A tryptophan on a beta strand sits in the midst of this binding site, with a leucine beside it and tyrosines and arginines around it. It belongs to our target, the yippee-like protein from the Chlorella clade.

Here is the target: MGRLFIEFVDEDVGAKYICRCGCDIASERCLLWEGYMGSATPAFLFRTAVNLEPSGPKRQEVLSTGRYTLSDVRCRTCCTKLGWKYLAAESAAEKYKENAVLLQQGALQRINNLAVRPVASRPGAAPHAGAAPQLST

And here is our starting minibinder, 92 residues long: NPPTESDYSEEELEAIMLEAAEVARRFFEEKGLPGYDFEAIAKEQDSLMSLFAALYDLLEEEFDNVSDEEVREFRRKMREFLDEKMPGVRPD

Modelled complex:
Amino acid sequence: MGRLFIEFVDEDVGAKYICRCGCDIASERCLLWEGYMGSATPAFLFRTAVNLEPSGPKRQEVLSTGRYTLSDVRCRTCCTKLGWKYLAAESAAEKYKENAVLLQQGALQRINNLAVRPVASRPGAAPHAGAAPQLST
Amino acid sequence: NPPTESDYSEEELEAIMLEAAEVARRFFEEKGLPGYDFEAIAKEQDSLMSLFAALYDLLEEEFDNVSDEEVREFRRKMREFLDEKMPGVRPD
Repeated sequence: MGRLFIEFVDEDVGAKYICRCGCDIASERCLLWEGYMGSATPAFLFRTAVNLEPSGPKRQEVLSTGRYTLSDVRCRTCCTKLGWKYLAAESAAEKYKENAVLLQQGALQRINNLAVRPVASRPGAAPHAGAAPQLST
Repeated sequence: NPPTESDYSEEELEAIMLEAAEVARRFFEEKGLPGYDFEAIAKEQDSLMSLFAALYDLLEEEFDNVSDEEVREFRRKMREFLDEKMPGVRPD
């Protein structure tokens, strides 16, 4: 069945974002920036995400940064619309957004695991403290 | 309404991007990470946000050599840099 079912974000690599329904959506390591959907709705720009599917047809829009081809995206599990995927950016300055997703912050919940992963020893490296439970869900 | 990178001249953007590259170079040096050619990387980019994405990719190449806390610190430094140099600019 391959990728026809729900994927999981590895909690050992830091915080993750989930849909309010509980479905894994993105790792914080894929977070490019915090921005806005439209002029007022806070959003996260993720380089990549999982368990999203198209929610409606492709469309072109002119945003303050230029013209884009967009596809709305929804949670594969609960079908809630979460934001959009940039399919194409006309401006060279905005090409970094292609295939990234802009998702509403209010539609996601951040899950922060405090587990510490090993890192190679090097000058200036700061090991993380031992894990502490984080049970706020 | 919100400001964008296009509100800045090519000369202003280039200077800001070279400053960001220097911030990244110092961060990598202080953490004992490889000395990439940050200036060359900045010159390949068409925008500051594109440069940030490229810098985050370099940090991912160093996944085994950088802690999660250091990754968060770098992202915070880039946010602070953007807020200082281009107040109010955010992706849309």

Every structure and outcome I describe is a model's prediction, plausible but untested by experiment.

At the start, the binder's third and fourth helices meet that tryptophan, W33. The loop between them runs along the target's R117 to R122, and the binder's tail reaches the target's Y36 and S64. We compare each trial with the reference, the best design so far. Swaps always name binder residues.

Trial 1 makes R79Q, R90E and P91L, and is expected to hurt badly. The original side chains lie against the target's W33 and Y36, but the variant has no reliable pose, so we cannot tell which swap is responsible.

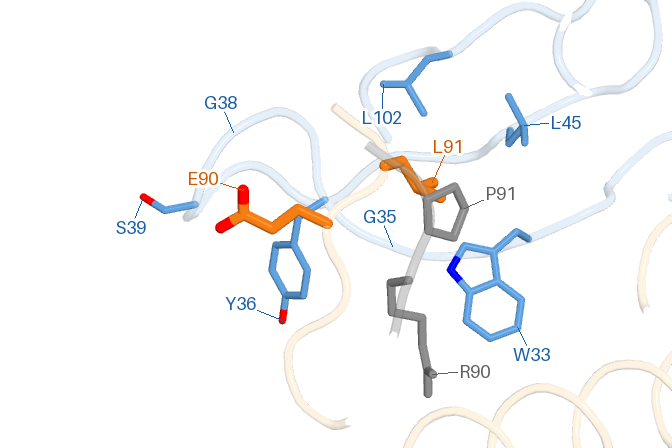
P91L and R90E near the target's W33 and Y36, with old side chains gray, new ones orange and target residues blue. In every panel, a dashed line is a polar contact in that particular model; only those that persist from model to model count as bonds in the text.

In trial 2, M49K, Y56S and F63E are also expected to hurt greatly. They replace hydrophobic groups that cover the target's W33, Y96, L32 and V13 with charged or small polar ones. Losing so much cover at once may be why the model cannot place the binder confidently.

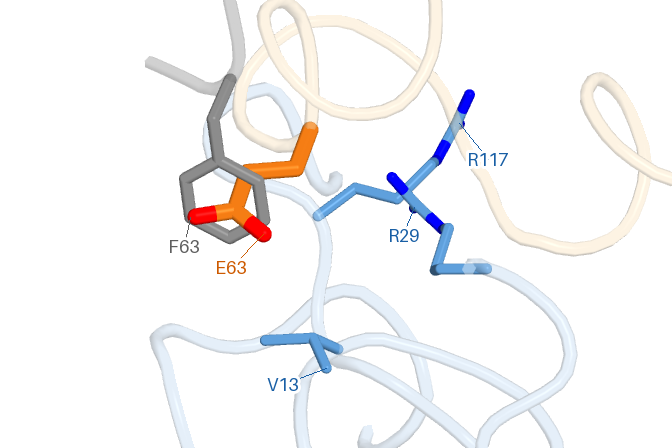
F63E beside the target's V13, R29 and R117.

Trial 3 brings K31R, S47T and S50D, which should hurt severely. The two serines sit against the target's A93 and Y96, where a branch or a charge may fit poorly. With the pose again uncertain, that remains a guess.

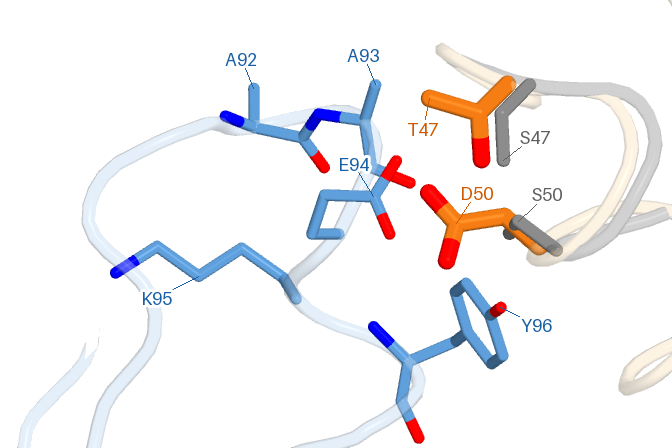
S47T and S50D, laid onto the earlier pose, near the target's A93 and Y96.

Trial 4 combines G32A, F52Y, S67Q and E69D, with little change expected. The new tyrosine and glutamine hydrogen-bond to the target's backbone at L32 and R117, but the binder's E60 trades its salt bridge with the target's R29 for one with R47. Extra bonds bring no net gain, and the starting design remains the reference.

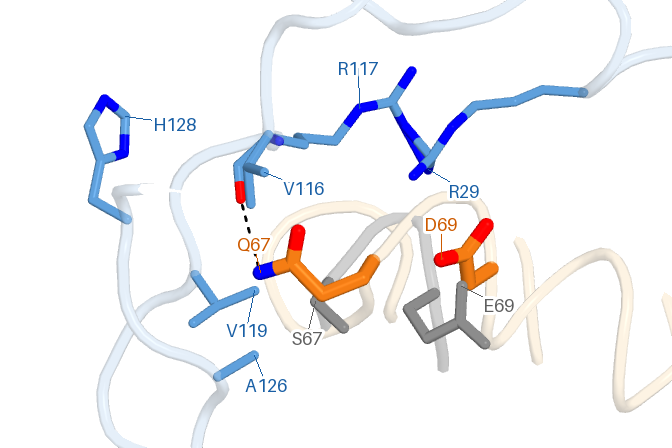
S67Q and E69D near the target's R117 and V119.

With Y56H, E60L and N65Y, trial 5 is expected to help a great deal. The histidine hydrogen-bonds to the backbone of the target's L31, where the tyrosine leaned on L32. The leucine gives up a salt bridge but still lies against the target's R29, whose side chain has a hydrocarbon stem. The new tyrosine replaces a single backbone bond with broad contact along the target's A120 to P123. That added surface plausibly matters, though no swap is tested alone. All three enter the new reference.

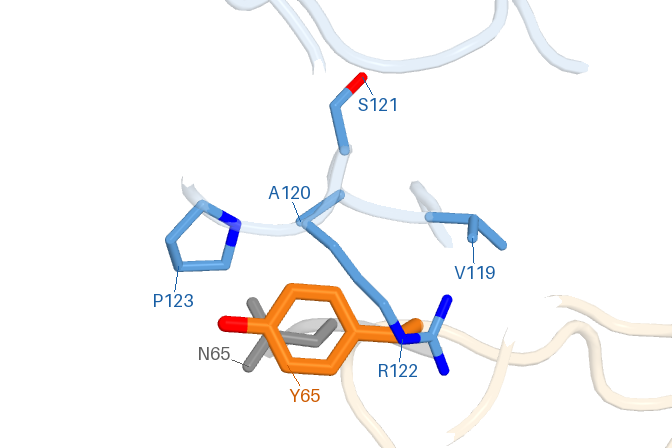
N65Y along the target's loop from V119 to P123.

Trial 6 tries D46M, S50L, L60R and E62S, and the prediction is that they hurt. The arginine puts positive charge next to the target's R29, while the serine loses a salt bridge to the target's R122. The pose shifts, and the binder's F63 loses its contacts. The methionine and leucine touch the target's A93, apparently without compensating.

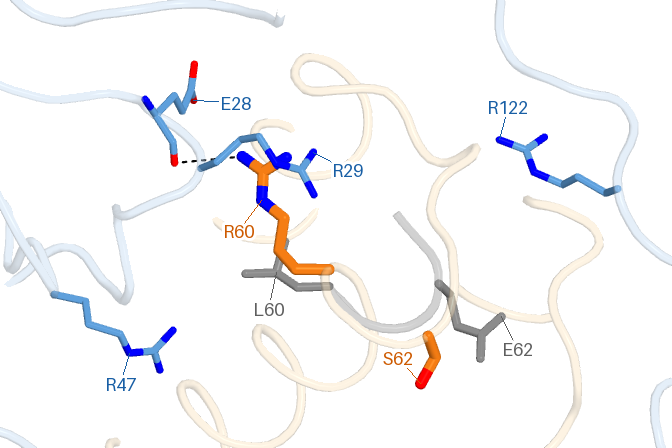
L60R and E62S with the target's E28, R29 and R122.

D46P, A53V and R90E make up trial 7, also expected to hurt. The proline moves contact from the target's A93 to A92, and the valine adds contact with its L32. The glutamate, however, leaves the target's Y36. Arginine lies well against aromatic rings, so that loss is a reasonable suspect.

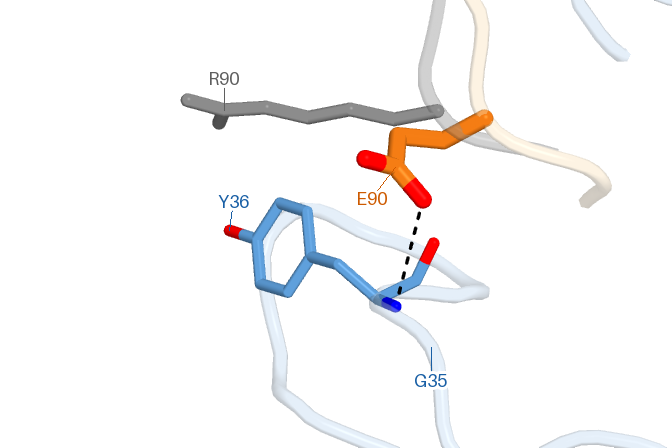
R90E beside the target's G35 and Y36.

Trial 8, with D57Q, Y65M and V66D, should leave things about even. The salt bridge to the target's R47 becomes a hydrogen bond, and the aspartate makes no lasting contact. As the pose shifts, the methionine settles on the target's V13 and R29, so this arrangement seems to manage without the tyrosine. We keep the reference.

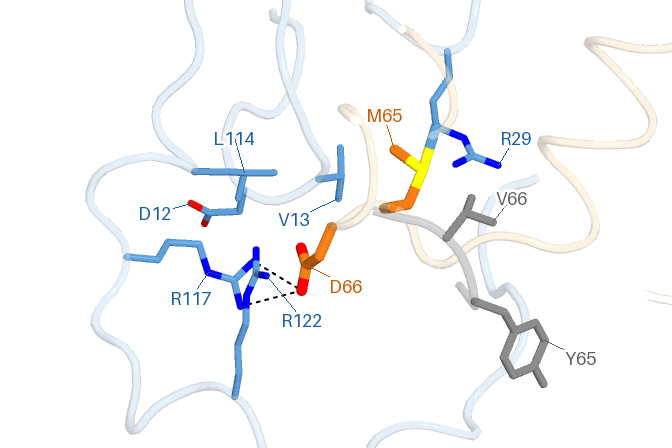
Y65M and V66D near the target's V13, R29 and R117, with the old binder laid onto the new pose.

In trial 9, T4G, M49G and F63P are expected to hurt considerably. The glycines remove contact with the target's S64 and W33 and leave little against its Y96. The proline only grazes the target's R29, and the backbone bond to R117 disappears. Stripped contacts and altered backbone flexibility could both contribute.

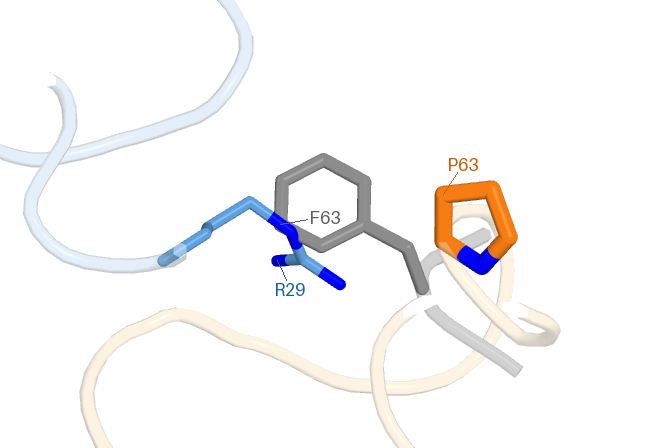
F63P beside the target's R29, with the old binder laid onto the new pose.

Trial 10 introduces S50Y, L82Y and P91T, for no real predicted difference. The tyrosines lie against the target's Y96 and W33, and the threonine hydrogen-bonds to that tryptophan. Meanwhile the binder's R79 loses its salt bridge to the target's E34. There is room for rings here, but the reference stands.

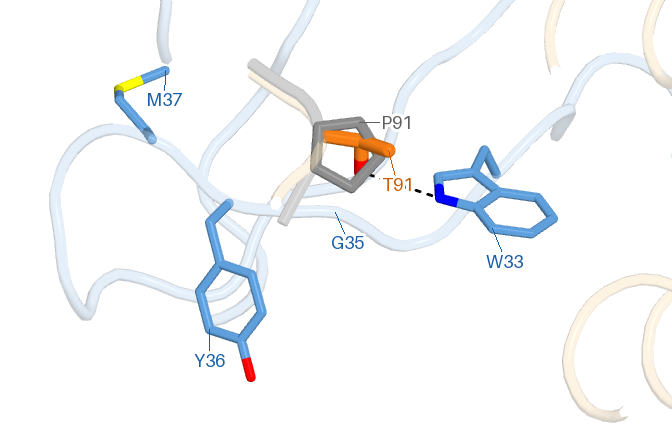
P91T with the target's W33, Y36 and M37.

For trial 11 we have G32Q, R75N and P91W, expected to hurt a lot. The first swap loses a backbone bond to the target's R122. The short asparagine bonds to the backbone of the target's L31 but gives up arginine's salt bridge to E28. The new tryptophan touches the target's W33, yet the backbone bond to M37 is gone. These losses may outweigh the added ring.

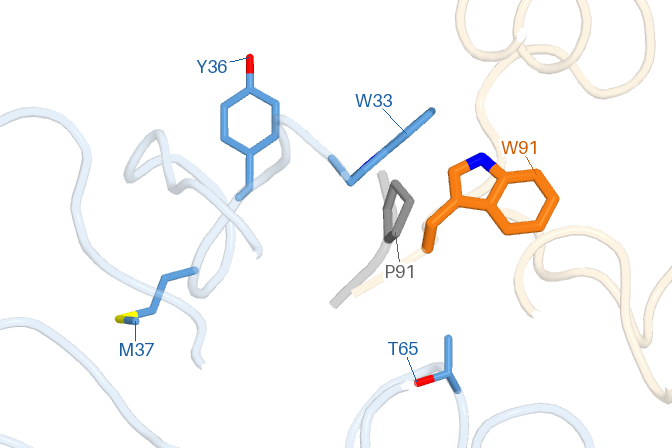
P91W near the target's W33, Y36 and M37.

Trial 12 makes D46P, D57E, R79Q and L82K, and is expected to help. The proline rests on both A92 and A93 of the target, and the longer glutamate keeps the salt bridge to its R47. The glutamine stays on the target's W33, exchanging a salt bridge with E34 for a bond to that residue's backbone, while the lysine hardly touches. The binder's H56 also gains contact with the target's R29 and L32, suggesting a closer fit. All four go into the reference. Notice that D46P and R79Q previously appeared in losing combinations, both containing R90E.

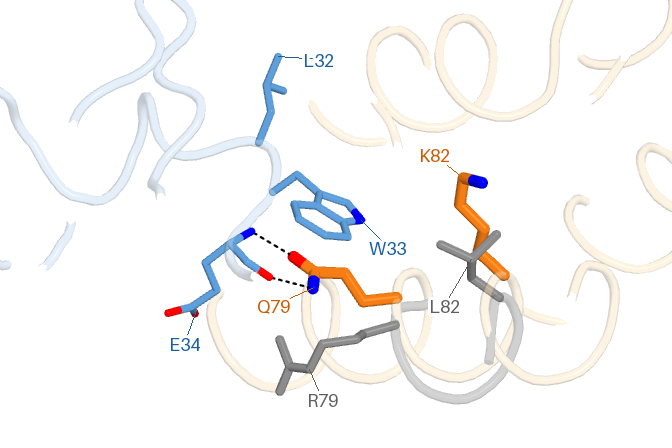
R79Q and L82K beside the target's L32, W33 and E34.

P46Q, S47A, R75K and D92K, in trial 13, should hurt heavily. The alanine lacks the hydroxyl that bonds to the backbone of the target's A93, and the lysine at 75 loses salt bridges to its E28 and E34. At 92, charge reversal dismantles hydrogen bonds to the target's S64, T65 and Y86 and a salt bridge to K97. That network is the most conspicuous loss, though not a proven cause.

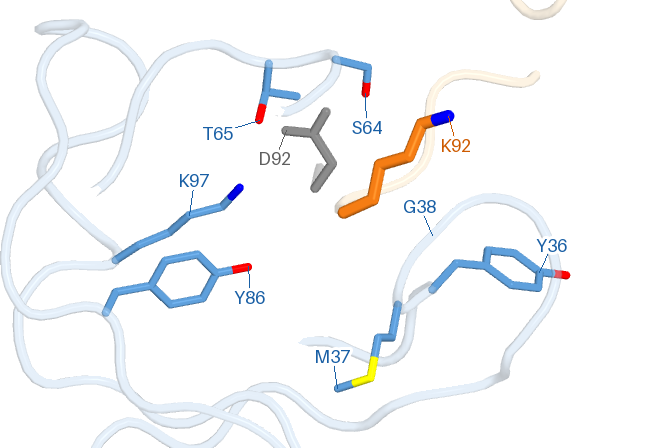
D92K among the target's S64, T65, Y86 and K97.

Trial 14 pairs A53Q and R75N with Q79Y, and a large hurt is expected. The glutamine adds contact with the target's L32, but the backbone bond to its R47 is lost. The asparagine abandons both salt bridges and scarcely reaches the target's L31. The tyrosine maintains contact with the target's W33 and E34, so I suspect the other two more.

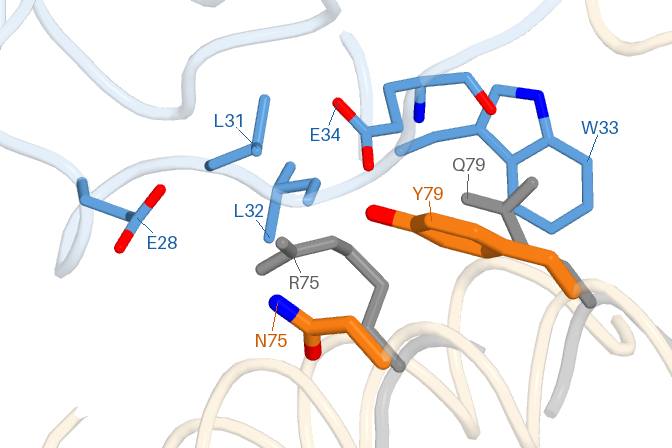
Q79Y and R75N by the target's E28, L31, W33 and E34.

Trial 15 uses R72S, R75L and Q79Y, and is expected neither to help nor to hurt. Both arginines' salt bridges to the target's E28 vanish, as does a possible repulsion from its R110. The tyrosine lies on the target's W33 and bonds to the backbone of L32, and the pose shifts. So arginine at 75 seems replaceable in some settings, and lost salt bridges alone cannot explain the earlier setbacks. The reference is unchanged.

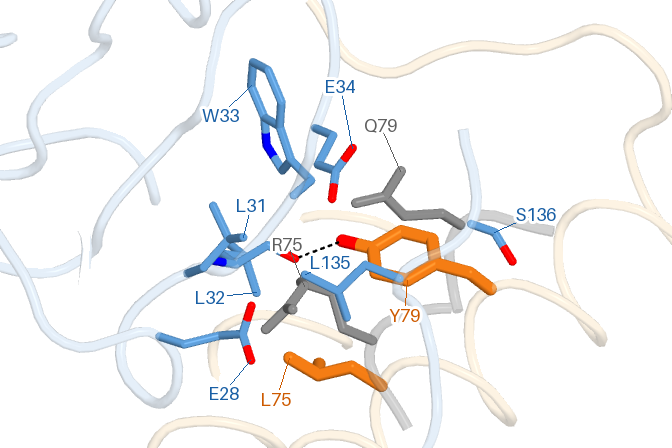
R75L and Q79Y near the target's E28, L31, L32 and W33.

In trial 16, F52I, F63K and P91L are expected to help. The isoleucine touches the target's W33, where the phenylalanine no longer held steady contact. The lysine gives up the ring's packing but keeps the backbone bond to the target's R117. The leucine nestles among the target's W33, L45, Y96 and K97, and gains a backbone bond to Y36. Filling that largely hydrophobic hollow is an attractive explanation, although P91L also belonged to the first trial's losing set. We keep all three.

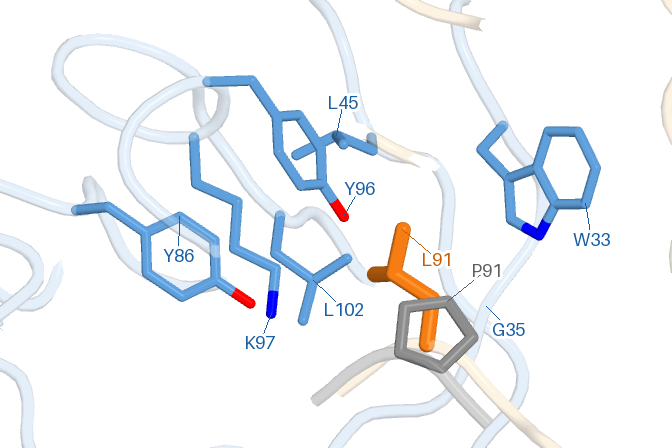
P91L among the target's W33, L45, Y96 and K97.

This is the best design overall, with a confidently modelled interface and predicted binding far better than the start. It carries D46P, F52I, Y56H, D57E, E60L, F63K, N65Y, R79Q, L82K and P91L.

Its sequence is: NPPTESDYSEEELEAIMLEAAEVARRFFEEKGLPGYDFEAIAKEQPSLMSLIAALHELLLEEKDYVSDEEVREFRRKMQEFKDEKMPGVRLD

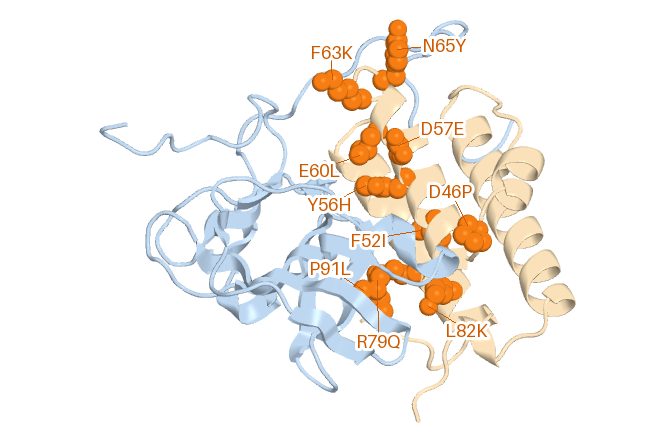
The final complex, with the target pale blue, the binder pale orange and changed side chains as orange spheres.

So what does this target want? The predictions favor hydrophobic cover for its W33 and Y96, from methionine at binder position 49, isoleucine at 52 and leucine at 91, with a small alanine at 53. They favor histidine at 56 to bond with the target's backbone, an acid at 57 for its R47, and leucine at 60 against its R29. In the binder's connecting loop, they favor tyrosine at 65 and a backbone bond from 63 to the target's R117.

At the edges, the predictions favor keeping the binder's S47 against the target's A93, R90 against Y36, and D92 in its polar network. They argue against charge reversal at 90 or 92, arginine at 60, asparagine at 75, and removing the hydrophobic side chain at 49. Since every swap comes with others, each of these preferences is an inference from combinations.